Swapping side chains on a minibinder for a Streptomyces DUF6461 protein

A tyrosine, flanked by histidine and glutamine on a short strand, was the landmark of this site on the target, a DUF6461 domain-containing protein from Streptomyces. A 73-residue minibinder with four helices was modelled against it. The structures and binding effects described here may look plausible, but all were computed, not measured.

Target sequence: MTYMKGRTPCEFLARLGVTRYPDQEGLRGLSLTRWTDPLDIEDHWQFIGATQVLGRDGPWSLAVELNGWIGDSSKYMEPVPTATRALSHYQNASGRTSFNWWTDSELRTTFEWPRKRRGSTPGDLVEVMQRVGFDLSLQGQEVGQPGRLALAEELSGVRVTAELLANSSYACWPW

Starting binder: MRRRRERLEDLIEDLSSDDGNVFDLAIFIYIVFRDGDPELIEVVIEILSRMSESQLKNVAKAYEEVVKIFKKR

The two are predicted to dock like this:
């Protein structure tokens, strides 16, 4: 999932540089468009939907990727959060996780392992991570996606729920 | 029908790869079973039938986390 501060879903997805697709209603509409729509997406093997959500300090865009990794790629994400903030958290089929924190197109903090943080300012999130329950000691256990969702909520004020994901209207971009 | 099945098989192969987004997949599975949409249940069954034992184990772990996160009390 990717969270973008202050940009509309269309503005956020337009910075990824893809053809606009008709909006989809709910996770059902997004999923059926990806998997069962007769539209030929031969040149597109990624699909991303974004919806507007309310954060602590105003609107954010929340993006979901049904078989995608765009929000985990610095190559694709670097030009996107210009003059604003973004974050993403990702988990692949091997169980590998990531968390990415961007300010003004700069990757400030990124980690797979919470204690092995990277980025231009890898220490910036330490106090927030500890507040939401990360143990950053060498003996600290992995926090799964629950911990990363809690960190994302603390940084953005965006609370992700099943109702939100199921019922949102999505701006959609085949990649 | 043939076109739908062909694209579904391509998508299932992508979701079954090591690069697939397991957390978003686990959320999708959770919502599909919660809502009981018969068409989407068939899609989920087909996705899971293509996975290796190792991938299914990782999806099951992600699903358990998703249930804990999204279960309201």

At the start, the binder's loop between helices 1 and 2 lay against that tyrosine, Y90, and hydrogen-bonded along the target from there to A93. Helices 2 and 4 supplied much of the hydrophobic packing. Each design was made from the best one so far, which I call the reference.

1. With F23K and E39K in place, the binder was predicted to underperform the reference. Binder F23, on helix 2, had packed against target H89, Q145 and L149, while E39, on helix 3, had formed a salt bridge with target R28 and touched L32. The variant could not be placed reliably, so its contacts were unknown. Losing an aromatic ring and putting a positive charge beside an arginine could each have hurt. Neither swap was kept.

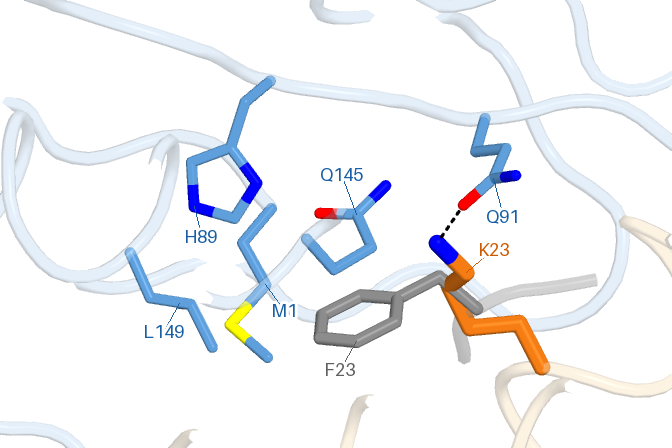
F23K near target H89, Q145 and L149, with the old side chain in gray, the new one in orange and target residues in blue. These views use one predicted model apiece and draw its polar contacts as dashes; the discussion ignores those that don't recur across predictions.

2. The model suggested that D18E left affinity about where it was. The longer loop residue kept its backbone hydrogen bond with target A93 and traded a bond to N92 for one to S94. A few contacts changed elsewhere, including a new one between binder R7 and target W35, with no clear net benefit. D18 stayed.

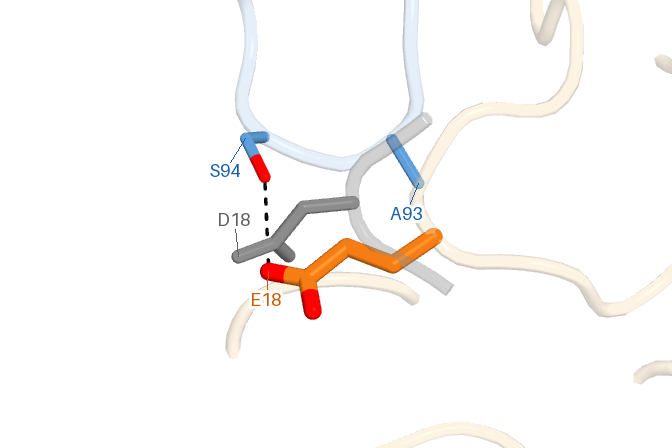
D18E beside target A93 and S94.

3. It seemed that I69K, when placed in the reference, was unfavorable to predicted binding. Binder I69, on helix 4, had rested against target P146 and L149, and the lysine variant had no dependable binding pose. Proline and leucine offer a charged group little in return for lost water, which may explain the result. I69 was retained.

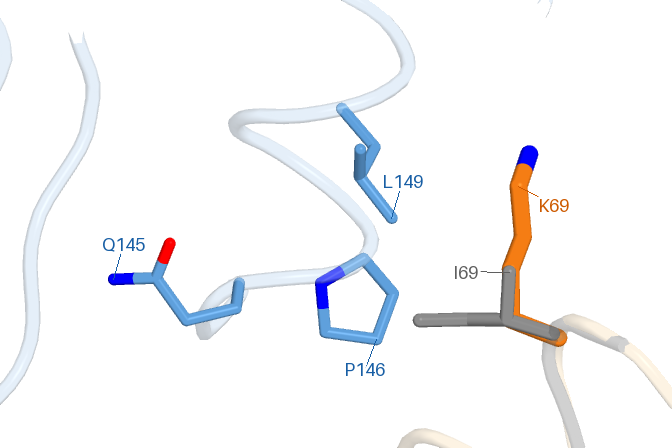
I69K near target Q145, P146 and L149.

4. The L40N variant's computed binding outperformed that of the reference. The leucine on binder helix 3 had packed against target R28 and L32, whereas asparagine only grazed those residues and S31. A smaller, polar side chain may have sat more comfortably beside the arginine, but the contacts did not explain the gain. L40N was carried forward.

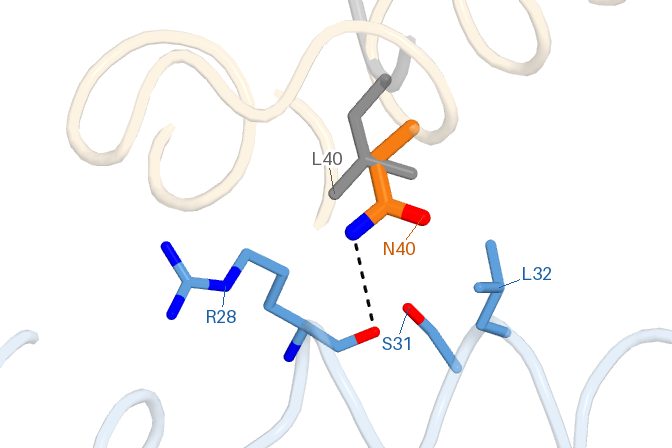
L40N alongside target R28, S31 and L32.

5. When binding was assessed for R73G, the variant was predicted to bind less strongly than the reference. The binder's terminal arginine had made a salt bridge with target E153 and a hydrogen bond to the backbone of V160, while lying against the similarly charged R159. Glycine made no lasting contact. The arginine's attractions apparently outweighed any repulsion, and it stayed.

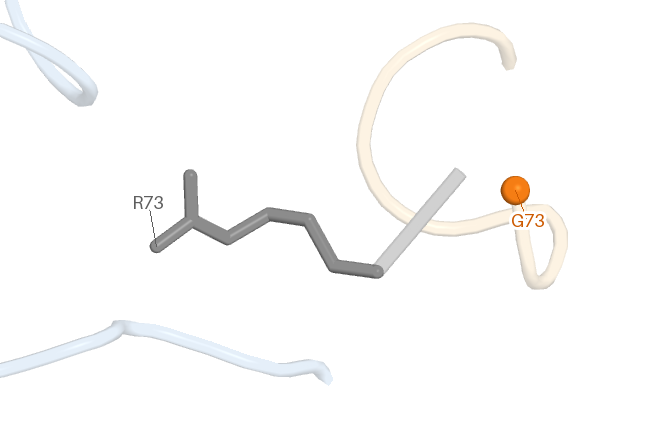
R73G, with the old binder laid onto the new pose and no target residue close enough to draw.

6. The call for R7K with I31L was that predicted binding was sharply down. Binder R7, on helix 1, had only brushed target W175, while I31, on helix 2, had packed against target L165 and A166. No trustworthy pose emerged for the variant. Leucine branches farther from the backbone than isoleucine and might have fitted that patch poorly, but this design could not separate the swaps. Both were dropped.

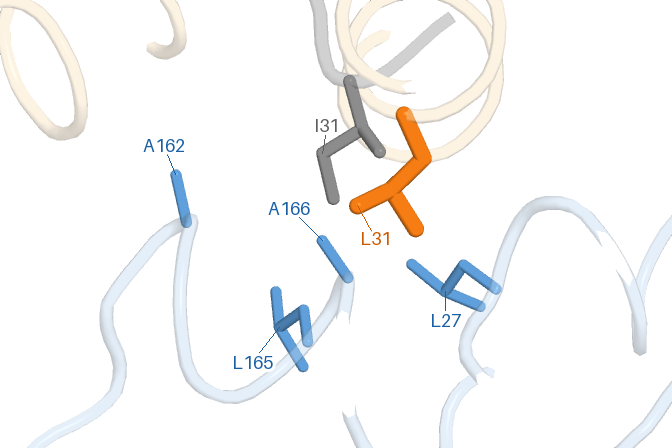
I31L near target L27, A162, L165 and A166, with the variant laid onto the earlier design's pose.

7. With L8F and I69Y in place, the binder underperformed the reference in the prediction. Position 8 on helix 1 went from no steady contact to packing against target W35, and Y69 met target P146 and L149 as isoleucine had. The binder shifted, gaining hydrogen bonds to target A93 and S31 but losing the one from its R73 to target V160. The larger rings may have changed how it sat, and neither was kept.

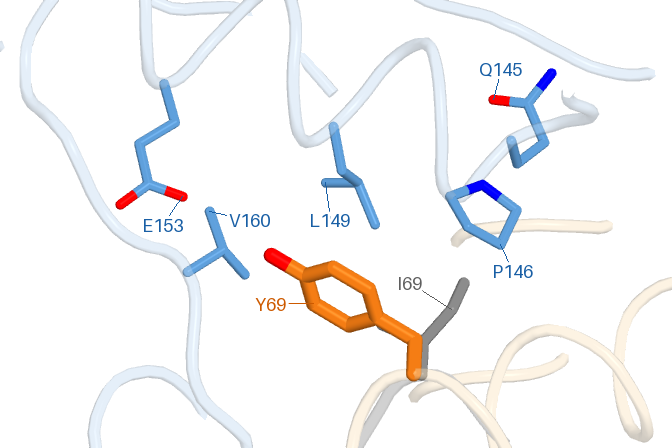
I69Y among target Q145, P146, L149, E153 and V160.

8. The model suggested that Q55K left affinity higher than before. The glutamine on binder helix 4 had no regular partner, but lysine hydrogen-bonded to target N67. The pose shifted too: binder D19 gained a backbone hydrogen bond to the same asparagine, binder N21 bonded to the backbone of target E65, and binder L11 met target S31. Lysine's extra reach plausibly helped secure this polar region. Q55K joined the reference.

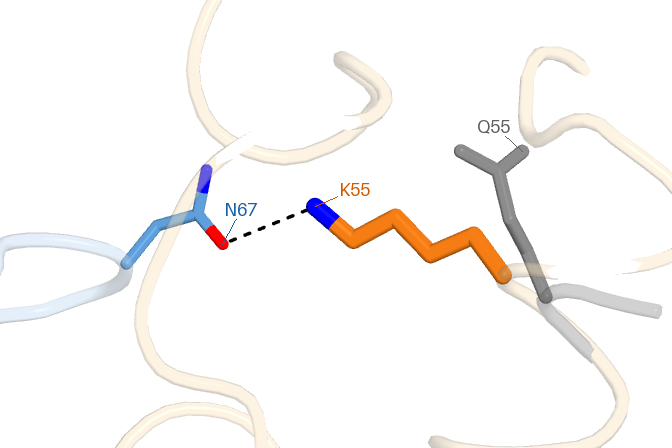
Q55K next to target N67.

9. It seemed that R7K and A62S, placed together in the reference, were favorable to modelled binding. Binder R7 had by then been lying against target R34 and T36, whereas K7 only skimmed target D23 and Q24. On helix 4, serine's hydroxyl turned a glancing contact with target Q91 into a hydrogen bond. The binder loop also rearranged, with L15 meeting target F47 and S17 and N21 gaining backbone bonds to target N67 and G68, respectively. The serine bond was an appealing explanation, though neither swap was tested alone. Both were kept, and R7K's presence here cast more suspicion on I31L in design 6.

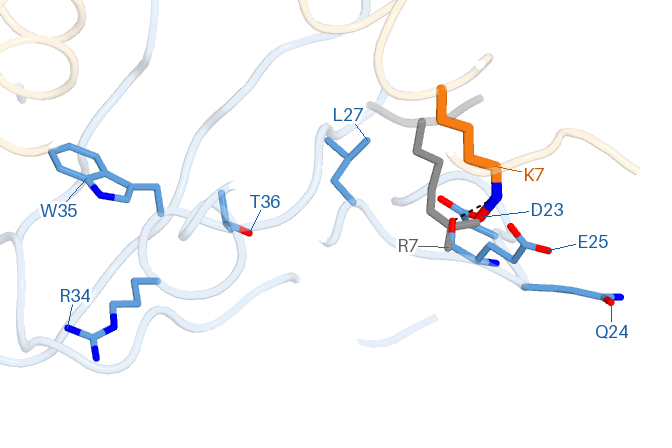
R7K near target D23, Q24, R34, W35 and T36.

10. The N21D variant's predicted binding fell far below that of the reference. Both residues, in the binder loop, made backbone hydrogen bonds with target N67 and G68 and packed against Y90. Elsewhere, binder S17 lost its backbone bond to target N67, and binder F28 came off target L32. The local contacts did not explain so large a drop, although partly burying a negative charge near target E65 could have been costly. N21 stayed.

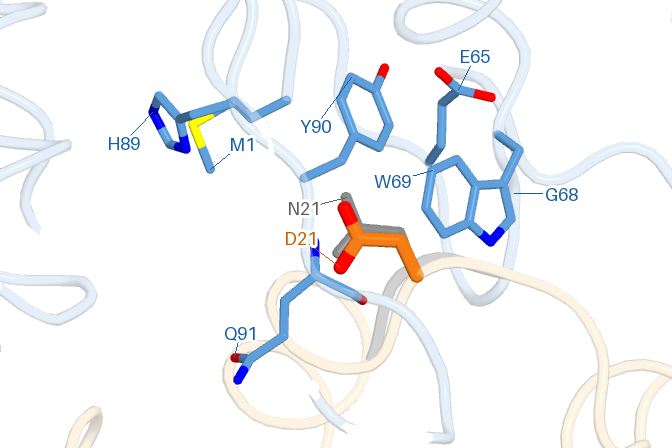
N21D surrounded by target E65, G68, W69 and Y90.

11. Assessed for binding, the variant with G20K and F28A was expected to bind far less strongly than the reference. Binder G20 had sat lightly against target N67, G68 and the stretch from Y90 to A93, and lysine instead leaned on target W69. On helix 2, F28 had packed against target L32, W35 and L66, while alanine scarcely reached S31 and L66. The binder moved, and its L11 and L15 left target F47. Crowding in the loop, lost hydrophobic bulk or both could have been responsible. The pair was discarded.

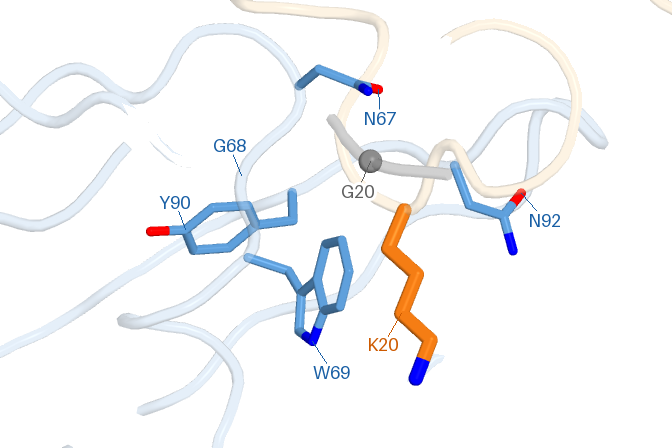
G20K near target N67, G68, W69, Y90 and N92.

12. For F23M, the call was a large drop in predicted binding. Binder F23 had contacted target H89, Q145 and L149, but methionine held on to Q145 alone. The pose shifted, separating binder L15 from target F47 and breaking the bonds between binder S17 and target N67. A flexible chain was probably a poor substitute for a broad, flat ring, and F23 remained.

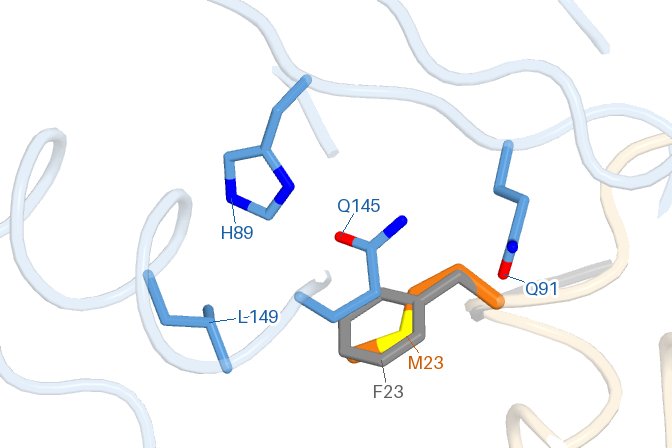
F23M beside target H89, Q91, Q145 and L149.

13. With F23L in place, the binder was predicted to underperform the reference by a wide margin. Leucine likewise kept target Q145 and lost H89 and L149. The binder loop rearranged, with L15 moving from target F47 to N67. Taken with methionine, this suggested that hydrophobicity alone was insufficient and that shape and reach mattered. The swap was not kept.

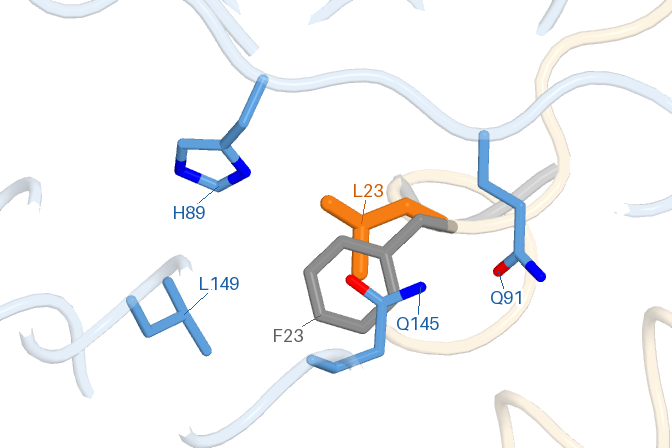
F23L beside target H89, Q91, Q145 and L149.

14. The model suggested that R4E left affinity roughly unchanged. Binder R4, near the start of helix 1, had been only marginally in touch with target E25 and G26, and glutamate found no stable partner. Packing from binder L15 to target F47 and from binder K55 to target A93 also lapsed. In this pose, position 4 seemed peripheral enough to tolerate a charge reversal. The reference kept R4.

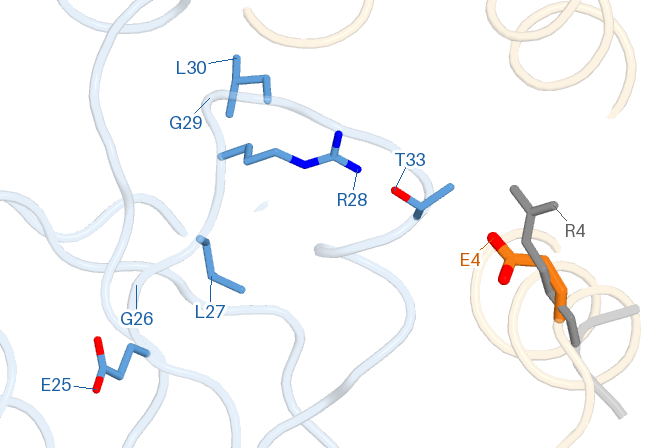
R4E near target E25, G26, L27 and R28.

15. It seemed that F23R, when placed in the reference, was unfavorable to computed binding. Arginine packed against and hydrogen-bonded to target H89 and Q145, but lacked phenylalanine's contact with L149. Binder S17 also lost its bonds to target N67. The drop was milder than with methionine or leucine, perhaps because arginine's length and flat tip replaced part of what the ring did. F23 stayed.

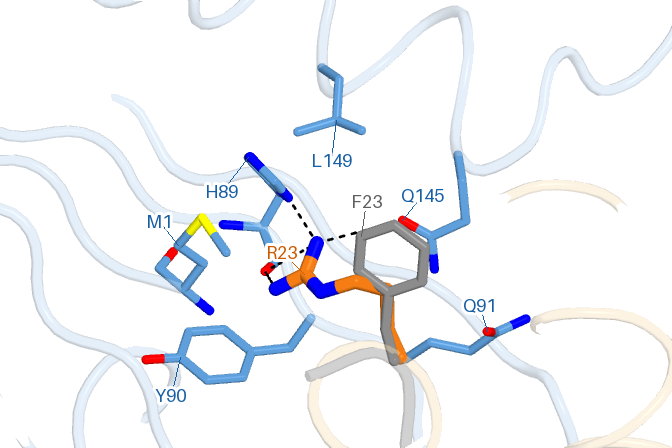
F23R among target H89, Y90, Q91, Q145 and L149.

16. The L15G variant's predicted binding surpassed that of the reference. The leucine, in the loop after binder helix 1, had packed against target F47 and L66, while glycine only brushed H44 and W69. The pose shifted, bringing binder K7 onto target V18 and W175 and moving binder L11 from target F47 to W69. Binder D14 and S17 gave up backbone bonds to target N67. Less bulk or more backbone freedom may have let helix 1 settle into a better position. L15G was carried forward.

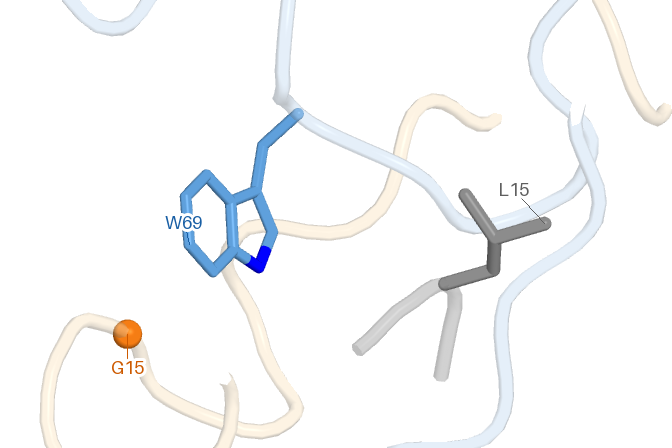
L15G near target W69, with the old binder laid onto the new pose.

17. When binding was assessed for G20V with V66T, the variant bound less strongly than the reference in the model. Where binder G20 had made only light contacts, valine formed a backbone hydrogen bond with target A93. Position 66, on helix 4, had no persistent target contact before or after. The binder shifted, and although its D19 gained target N92, its K7 left target W175 and its L11 and D14 left target W69. Neither swap was kept.

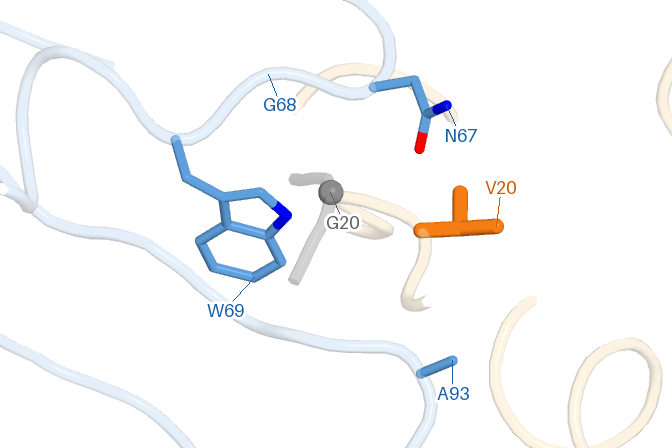
G20V, from the paired swaps, near target N67, G68, W69 and A93.

18. The call for G20V alone was that predicted binding was down. Valine again made the backbone bond with target A93, and it also packed against N67. The pose shifted, with binder K7 losing target W175 and binder L11 losing both W69 and W175. V66T was therefore not needed for a loss. A side chain at position 20 may have displaced the loop and helix 1 with it, which would also fit the earlier lysine variant. G20 stayed.

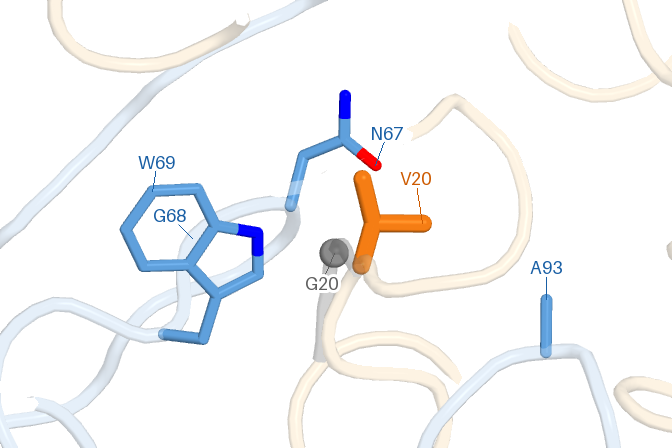
G20V alone, near target N67, G68, W69 and A93.

The best design overall was design 16, which carried R7K, L15G, L40N, Q55K and A62S. It was predicted to bind far better than the start, with a confidently modelled interface.

Final binder: MRRRREKLEDLIEDGSSDDGNVFDLAIFIYIVFRDGDPENIEVVIEILSRMSESKLKNVAKSYEEVVKIFKKR

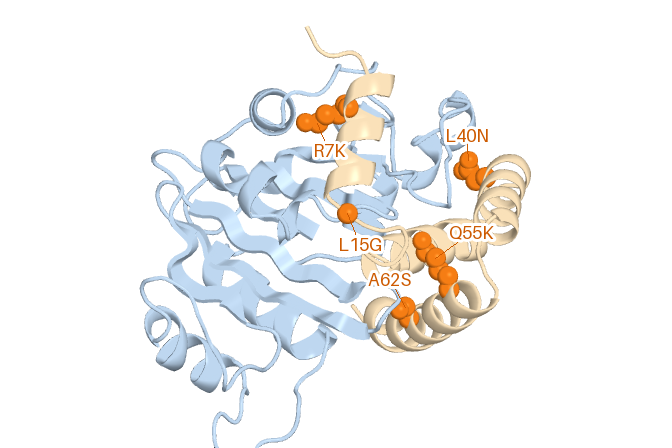
The whole final complex, with the target in pale blue, the binder in pale orange and the side chains that differ from the start as orange spheres.

The predictions favored a binder whose backbone, from D18 to V22, hydrogen-bonded along target N67, G68 and the stretch from Y90 to A93. That arrangement did best with glycine at binder position 20 and neutral asparagine at 21. Glycine at 15 went with a helix 1 placement in which binder L11 lay against target W69, Y76 and W175, binder K7 reached target V18 and W175, and binder D14 paired with target K75.

For packing, the predictions favored phenylalanine at binder position 23 over every replacement tried, even though its packing in the final pose was confined to target Q145. They also favored isoleucine at 69, beside target P146. Binder F28 and I31 covered hydrophobic patches around target L32 and A166 and looked worth keeping, though each was changed only as part of a pair. Binder F70, against target L149 and V160 to A162, was never varied.

Around that core, the preferred side chains were polar: asparagine at binder position 40 by target R28, lysine at 55 reaching target N67 and D43, arginine at 73 for target E153, and possibly serine at 62. The predictions argued against charge at binder positions 21 and 69, bulk at 20, and removal of either the ring at 23 or the terminal arginine. They also gave little reason to trust a new local contact without checking what the rest of the interface had lost.